Q: The target is a DUF3303 domain-containing protein from Burkholderiaceae: MTKLWMLNIQGPDDVVAAPSKEDADKVASAFNAYWSAYLAKQRAQSVADGRNPDHWPTVTAVVIEWDGSASEHAESVAKYWPEYAEYLKFDAARTGASS

The starting design is an antibody Fv: VH: EVQLVESGGGLVQPGGSLRLSCAASGFSLTVSLMNWVRQAPGKGLEWVGEIHKPVKYTTTHYAESVKGRFTISRDDSKNSLYLQMNSLKTEDTAVYYCARIEPFASLLTDEYEDADPWGQGTTVTVSS VL: DIVMTQTPLSLSVTPGQPASISCKSSQSVLNDFGITLLNWVLQKPGQSPQRLIYEVSNRASGVPDRFSGSGSGTDFTLKISRVEAEDVGVYYCMQNYLKPTFGQGTKLEIK

Backbone model:
Amino acid sequence: MTKLWMLNIQGPDDVVAAPSKEDADKVASAFNAYWSAYLAKQRAQSVADGRNPDHWPTVTAVVIEWDGSASEHAESVAKYWPEYAEYLKFDAARTGASS
Amino acid sequence: EVQLVESGGGLVQPGGSLRLSCAASGFSLTVSLMNWVRQAPGKGLEWVGEIHKPVKYTTTHYAESVKGRFTISRDDSKNSLYLQMNSLKTEDTAVYYCARIEPFASLLTDEYEDADPWGQGTTVTVSS
Amino acid sequence: DIVMTQTPLSLSVTPGQPASISCKSSQSVLNDFGITLLNWVLQKPGQSPQRLIYEVSNRASGVPDRFSGSGSGTDFTLKISRVEAEDVGVYYCMQNYLKPTFGQGTKLEIK
Repeated sequence: MTKLWMLNIQGPDDVVAAPSKEDADKVASAFNAYWSAYLAKQRAQSVADGRNPDHWPTVTAVVIEWDGSASEHAESVAKYWPEYAEYLKFDAARTGASS
Repeated sequence: EVQLVESGGGLVQPGGSLRLSCAASGFSLTVSLMNWVRQAPGKGLEWVGEIHKPVKYTTTHYAESVKGRFTISRDDSKNSLYLQMNSLKTEDTAVYYCARIEPFASLLTDEYEDADPWGQGTTVTVSS
Repeated sequence: DIVMTQTPLSLSVTPGQPASISCKSSQSVLNDFGITLLNWVLQKPGQSPQRLIYEVSNRASGVPDRFSGSGSGTDFTLKISRVEAEDVGVYYCMQNYLKPTFGQGTKLEIK
């Protein structure tokens, strides 16, 4: 049986079916690189404004197996995946786990 | 190939309203950190505000000089960014640019880094 | 807001000679990833602004290697090793560590 895959977006608790595990892994990596940078900026701005930085959520994409039907998976890919594929313009290596 | 085109500028009286548009092509606004920047005649660049739409909500930030009067919005279906300007003052007279300014430029892949766009600008004149 | 202060505000240079522009930020612009978010933007006469240098010292694509950026902490410098006629315009430093703010601009002219 060919396994089906999705992104689980922790924080807002969203799910997005992915066309393949390879696509899910690439987009999750880019998504997490971007969101860590974006939220770090937003938290720093909150501190500068004298506001609570903890009001910003933690947002993380995790690749997991799809547990629904194949037809629901295909619908989710068609409807939601194109937005998430846009994250591939970011390079996860540039946020540097090796800092 | 990557392009931003502003429109909607014009002459308006103090206290009036105007809506600027910025059409993006060659990239999607969906996950981009978009900004408005203005330049008064003979003056330097001044940031006006930013918009980003995280997964479930939109965030906006504004310069103090425009807060409460200006609203940034976008329409992803038209790949367009908007600046609604209300209660306009003569000091709002400027060329208005839209620009993509990501959290840091090195995060972008080389393909997109070369296409870090500013638009051509649209002129707003607020005069009695 | 982070205040960006440029000196000089105007610079007149003989072609082929070097030019140097200073930018000071009112606070650190170093992010949690060890990246210093200091940029240089050029606006040539009658044109839109364009990115020149990002993250202190990286040249944007198509920018000649006679342009170099340096600095650390709150003190930054843009250098042009040999000024050419096409380099005329207004140079802005800009930070995007927080909400973006620009220096006042330095107008570069040819003597």

How does it sit?

A: Every structure and binding verdict here is computed, not measured. Numbering is sequential along each chain; H: and L: mark the antibody's heavy and light chains, and unprefixed residues are the target's.

CDR-H3 lies across Y34, A37 and Y38, pairs its backbone with K89 and D91, and forms salt bridges with R94. CDR-H1 meets E83, E86 and Y87, CDR-H2 reaches P12 and W35, and the light chain follows the helix from S36 to Q45. This is the first running best; substitutions carry forward only when a design beats the running best.

Q: How does L to T at position H:33, with P to G at H:103 and L to V at H:107, stack up?

A: Behind in predicted binding, with no reliable pose. H:P103 rested against Y34, A37 and Y38, and H:L107 against A33, Y34 and F90. All three substitutions trim hydrophobic side chains, which may loosen the fit.

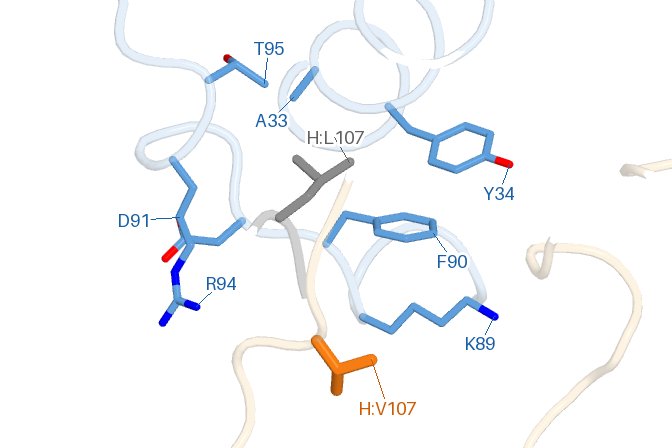
L to V at H:107, overlaid on the earlier pose near A33, Y34 and F90, with the old side chain gray, the new orange and the target blue. Here and below, any dashes link polar atoms that lie close in one sampled model; the text counts only contacts that most of the models share.

Q: Does S to D at position H:28, with E to R at H:102, hold on more tightly?

A: Seemingly not; its predicted grip loosens sharply, and its placement is uncertain. H:S28 touched E86, and H:E102 touched F90. Aspartate near E86 and arginine near K89 could each meet repulsion.

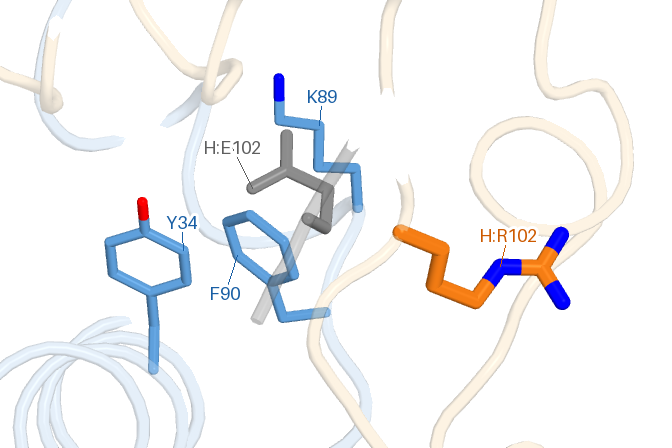
E to R at H:102, overlaid on the earlier pose near Y34, K89 and F90.

Q: Does E to T at position H:50, with P to F at H:54 and T to N at H:109, retain the running best's binding?

A: It is predicted to fall far short. H:P54 lay against W35, and H:T109 hydrogen-bonded to the K89 backbone. Without a dependable new pose, the contacts cannot identify the cause.

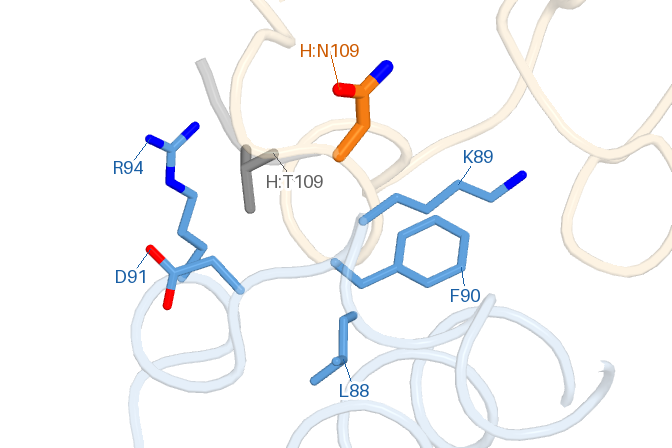
T to N at H:109, overlaid on the earlier pose near K89, F90 and D91.

Q: How does T to E at position H:109, with Y to E at H:112, compare?

A: Roughly level in the prediction, so neither is kept. H:E109 preserves the backbone pairing with K89 but approaches the like-charged D91, while H:E112 lets go of K89. Gains elsewhere, including a hydrogen bond from H:E102 to Y34, may compensate.

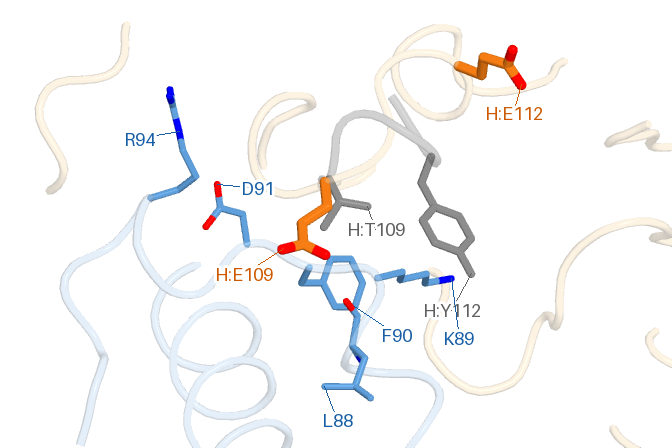
T to E at H:109 and Y to E at H:112, near K89 and D91.

Q: Does S to Y at position H:106, with T to R at H:109, tighten the hold?

A: Seemingly not; the computed hold is much weaker, with no clear pose. The H:S106 backbone bonded to R94, and H:T109 nestled against K89, F90 and D91. Larger side chains may crowd this stretch.

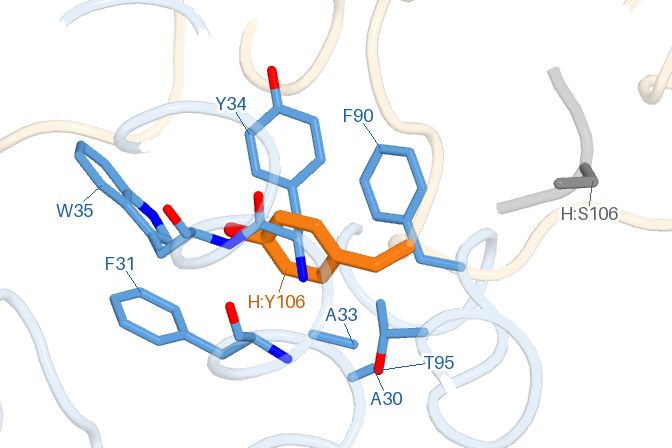
S to Y at H:106, overlaid on the earlier pose near A33, Y34 and F90.

Q: Does E to D at position H:102 retain, exceed or fall short of the running best's binding?

A: It falls short, as modelled. The shorter acid leaves F90 and only grazes Y34, while neighbouring H:P103 slips off Y34, A37 and Y38. The charge is unchanged, so reach seems to matter.

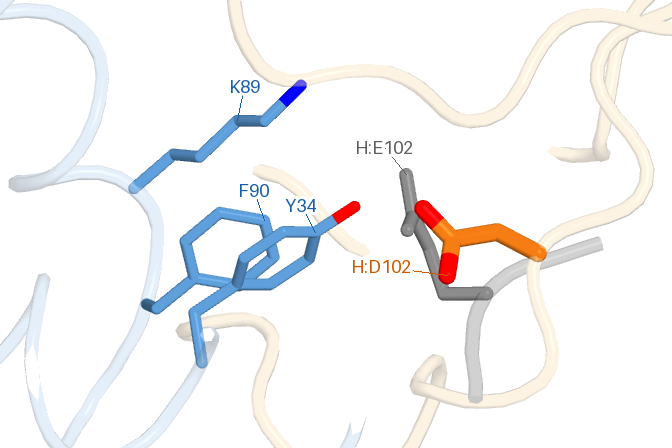
E to D at H:102, near Y34 and F90.

Q: And how does E to N at position H:102 stack up?

A: Also predicted behind. Asparagine merely brushes Y34 and F90, and H:S32 loses its hydrogen bond to K89. Charged or neutral, a shorter side chain appears to fit less well.

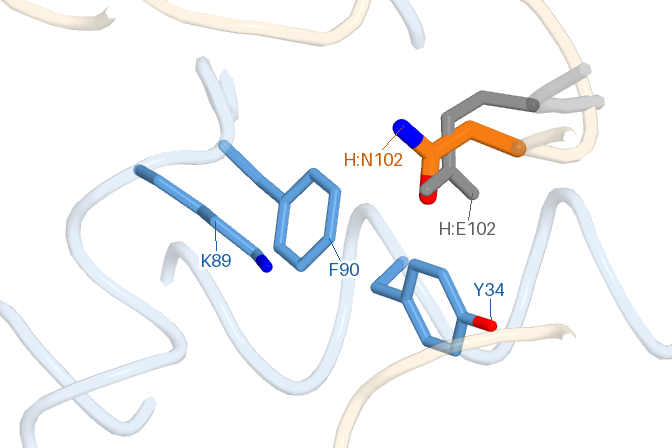
E to N at H:102, near Y34, K89 and F90.

Q: Does H to Q at position H:52, with Y to W at H:57, grip more tightly?

A: Seemingly yes; predicted binding improves, making this the running best. H:Q52 keeps the hydrogen bond to Y34, and H:E102 adds another. H:W57 settles against P12 and P57, where tyrosine had no lasting contact. Broad aromatic rings suit proline surfaces, though either substitution could be responsible.

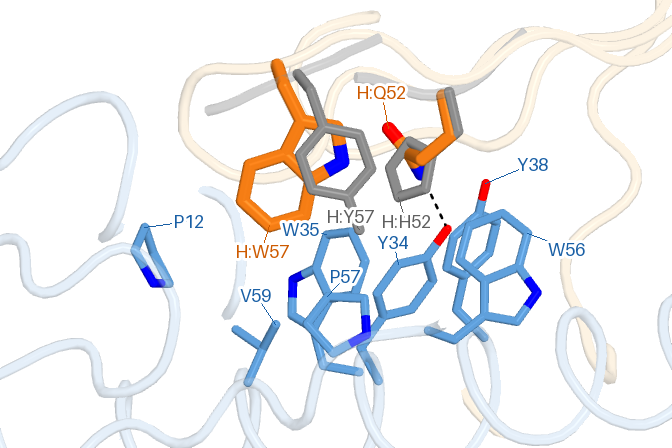
H to Q at H:52 and Y to W at H:57, near P12, Y34, Y38 and P57.

Q: Does S to T at position H:106, with F to P at L:33, retain that binding?

A: It falls short in the prediction. Threonine skims R94 as serine did, but proline gives up the packing of L:F33 against S36, A37 and A40, the likelier cost.

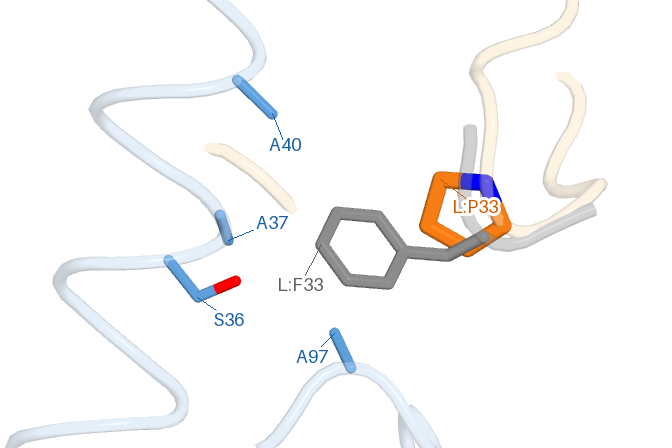
F to P at L:33, near S36, A37, A40 and A97.

Q: Where does L to V at position H:33, with F to Y at H:104 and F to I at L:33, stand?

A: Far behind in computed binding, with no trustworthy pose. H:L33 touched Y38, and both phenylalanines met A37. These modest chemical changes may together spoil a close fit around the helix.

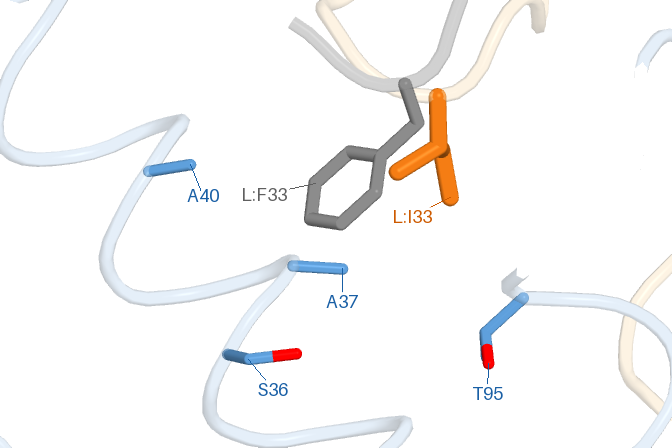
F to I at L:33, near S36, A37 and A40.

Q: Does K to R at position H:56, with S to Y at H:106, hold more firmly?

A: Seemingly not; the modelled grip weakens greatly, and the pose is unresolved. H:K56 lay against D14, and H:S106 grazed R94. Tyrosine at H:106 again accompanies a large loss, suggesting crowding without isolating it.

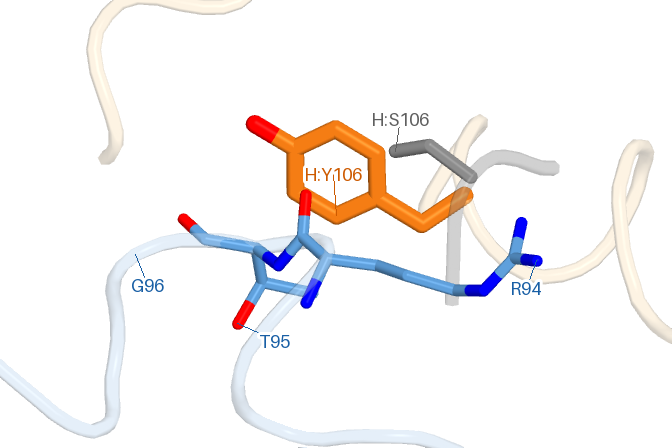
S to Y at H:106, overlaid on the earlier pose near R94 and T95.

Q: Does F to Y at position H:27, with V to I at H:31 and L to E at H:108, match, exceed or fall short of the running best?

A: It exceeds it in predicted binding, and all three carry forward. H:I31 keeps E86 and Y87 and also reaches E83, while H:Y27 brushes E86. H:E108 gives up leucine's contacts with K89, F90 and R94, but H:F104 gains A33, Y34 and F90. The added packing may outweigh the losses, though no single substitution can be credited.

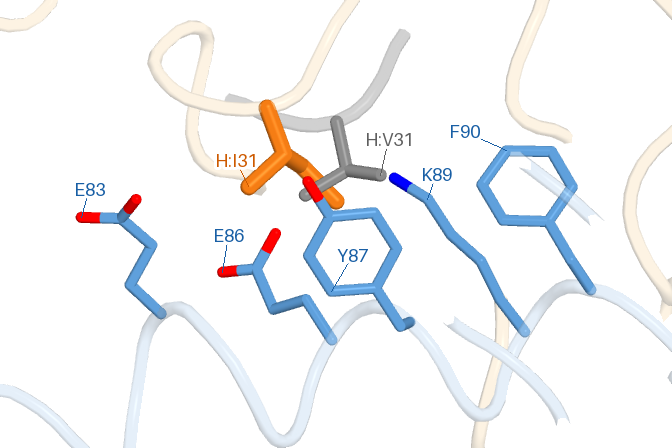
V to I at H:31, near E83, E86 and Y87.

Q: How does F to P at position L:33 fare alone?

A: It is predicted to trail. Phenylalanine covered S36, A37, A40 and T95, whereas proline hardly reaches even A97. Small helix residues leave a shallow surface that probably suits a flat ring.

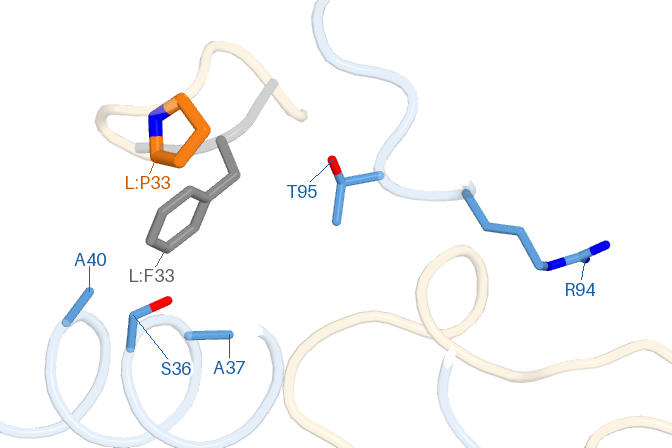
F to P at L:33, near S36, A37, A40 and T95.

Q: Does F to A at position H:104, with L to Q at L:98, strengthen the grip?

A: Seemingly not; predicted binding drops steeply, leaving no convincing pose. H:F104 bridged A33, Y34 and A37 to F90, R94 and T95, while L:L98 met A44 and Q45. Both substitutions plausibly sacrifice hydrophobic packing.

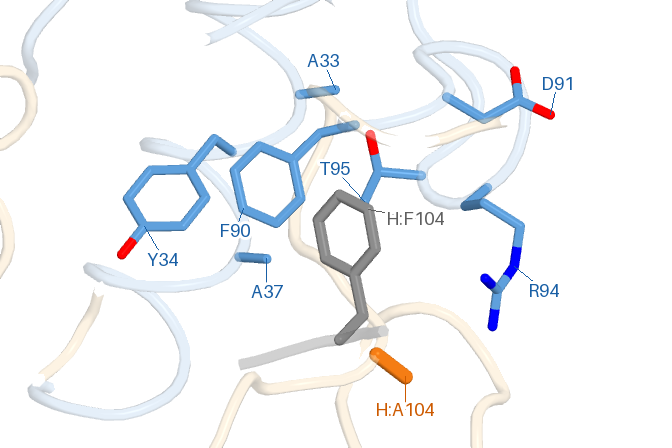
F to A at H:104, overlaid on the earlier pose near Y34, A37 and F90.

Q: Does L to G at position H:33 retain binding?

A: It falls far short, as computed, and cannot be placed reliably. Leucine leaned on Y38. Glycine removes that side chain and may also make CDR-H1 too flexible.

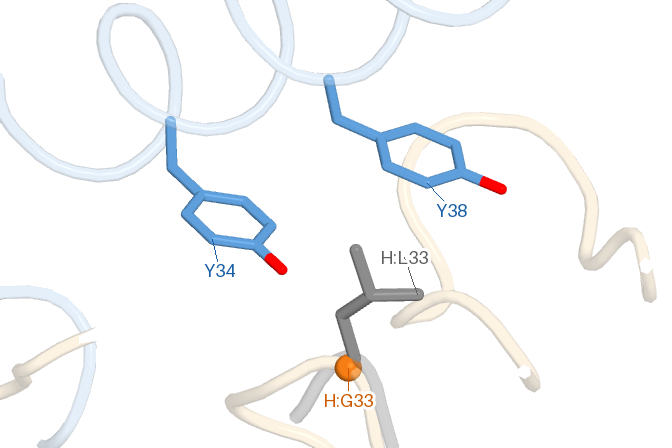
L to G at H:33, overlaid on the earlier pose near Y34 and Y38.

Q: How does P to F at position H:54 stack up by itself?

A: Ahead in the prediction, so it becomes the running best. Phenylalanine keeps W35 and adds V59, probably covering this hydrophobic patch more fully. H:I31 trades E83 for F90, and H:K56 leaves D14. The earlier loss involving this substitution may therefore reflect its companions or the different background.

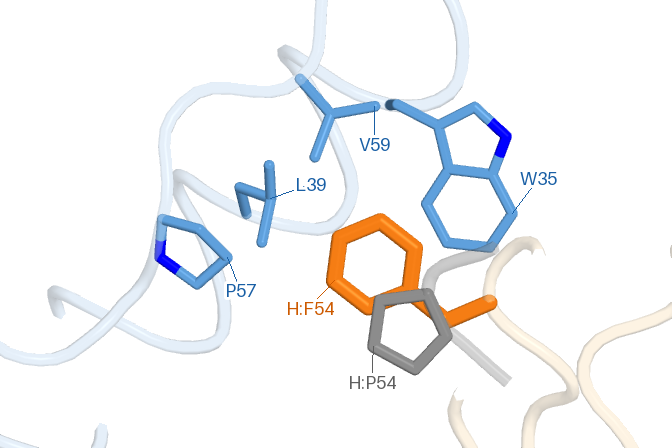
P to F at H:54, near W35 and V59.

Q: Does L to F at position H:33, with F to A at H:54 and K to R at L:99, hold on more tightly?

A: Seemingly not; the predicted grip is far looser, and the pose shifts. H:F33 still meets Y38, but H:A54 loses W35 and V59. L:R99 loses Q45 and sits near the like-charged R51, and the salt bridge from H:E50 to K41 breaks. Any of these could contribute.

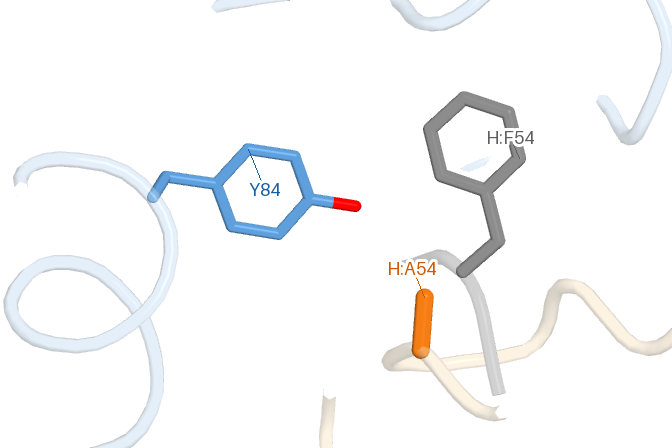
F to A at H:54 near Y84, with the old binder overlaid on the new pose.

Q: Does L to W at position H:33, with S to R at H:106, retain, exceed or fall short of the running best's binding?

A: It is expected to fall far short, and no settled pose emerges. Tryptophan may overfill leucine's space beside Y38, and arginine may repel R94, which serine only skimmed.

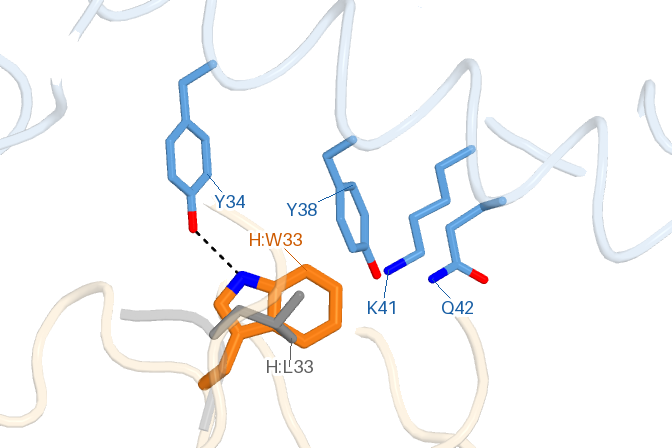
L to W at H:33, near Y34, Y38 and K41.

Q: Which design is best overall?

A: The one carrying H:Y27, H:I31, H:Q52, H:F54, H:W57 and H:E108, confidently modelled and predicted to bind far better than the start: VH: EVQLVESGGGLVQPGGSLRLSCAASGYSLTISLMNWVRQAPGKGLEWVGEIQKFVKWTTTHYAESVKGRFTISRDDSKNSLYLQMNSLKTEDTAVYYCARIEPFASLETDEYEDADPWGQGTTVTVSS VL: DIVMTQTPLSLSVTPGQPASISCKSSQSVLNDFGITLLNWVLQKPGQSPQRLIYEVSNRASGVPDRFSGSGSGTDFTLKISRVEAEDVGVYYCMQNYLKPTFGQGTKLEIK

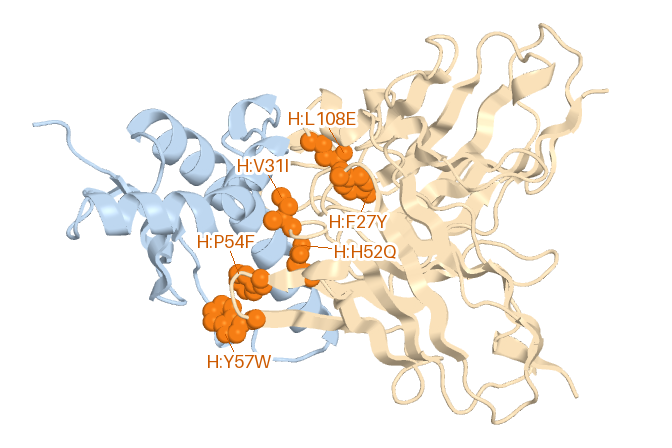
The final complex, with the target pale blue, the binder pale orange and the substituted side chains as orange spheres.

Q: What does this target want from a binder?

A: The predictions favor well-sized hydrophobic side chains. Single substitutions support phenylalanine at H:54 against W35 and V59, phenylalanine at L:33 over S36, A37 and A40, and leucine at H:33 against Y38. They also favor glutamate's reach at H:102, toward Y34 and F90.

Evidence from combined substitutions is less direct, but supports isoleucine at H:31, glutamine at H:52, tryptophan at H:57 and phenylalanine at H:104. The best model also pairs the backbones of H:107 and H:109 with D91 and K89, and sets acids at H:50 and H:110 against K41 and R94.

The predictions disfavor shortening H:102, glycine at H:33 and proline at L:33. More tentatively, they argue against other size changes at H:33, bulky residues at H:106, and trimming the hydrophobic side chains of CDR-H3.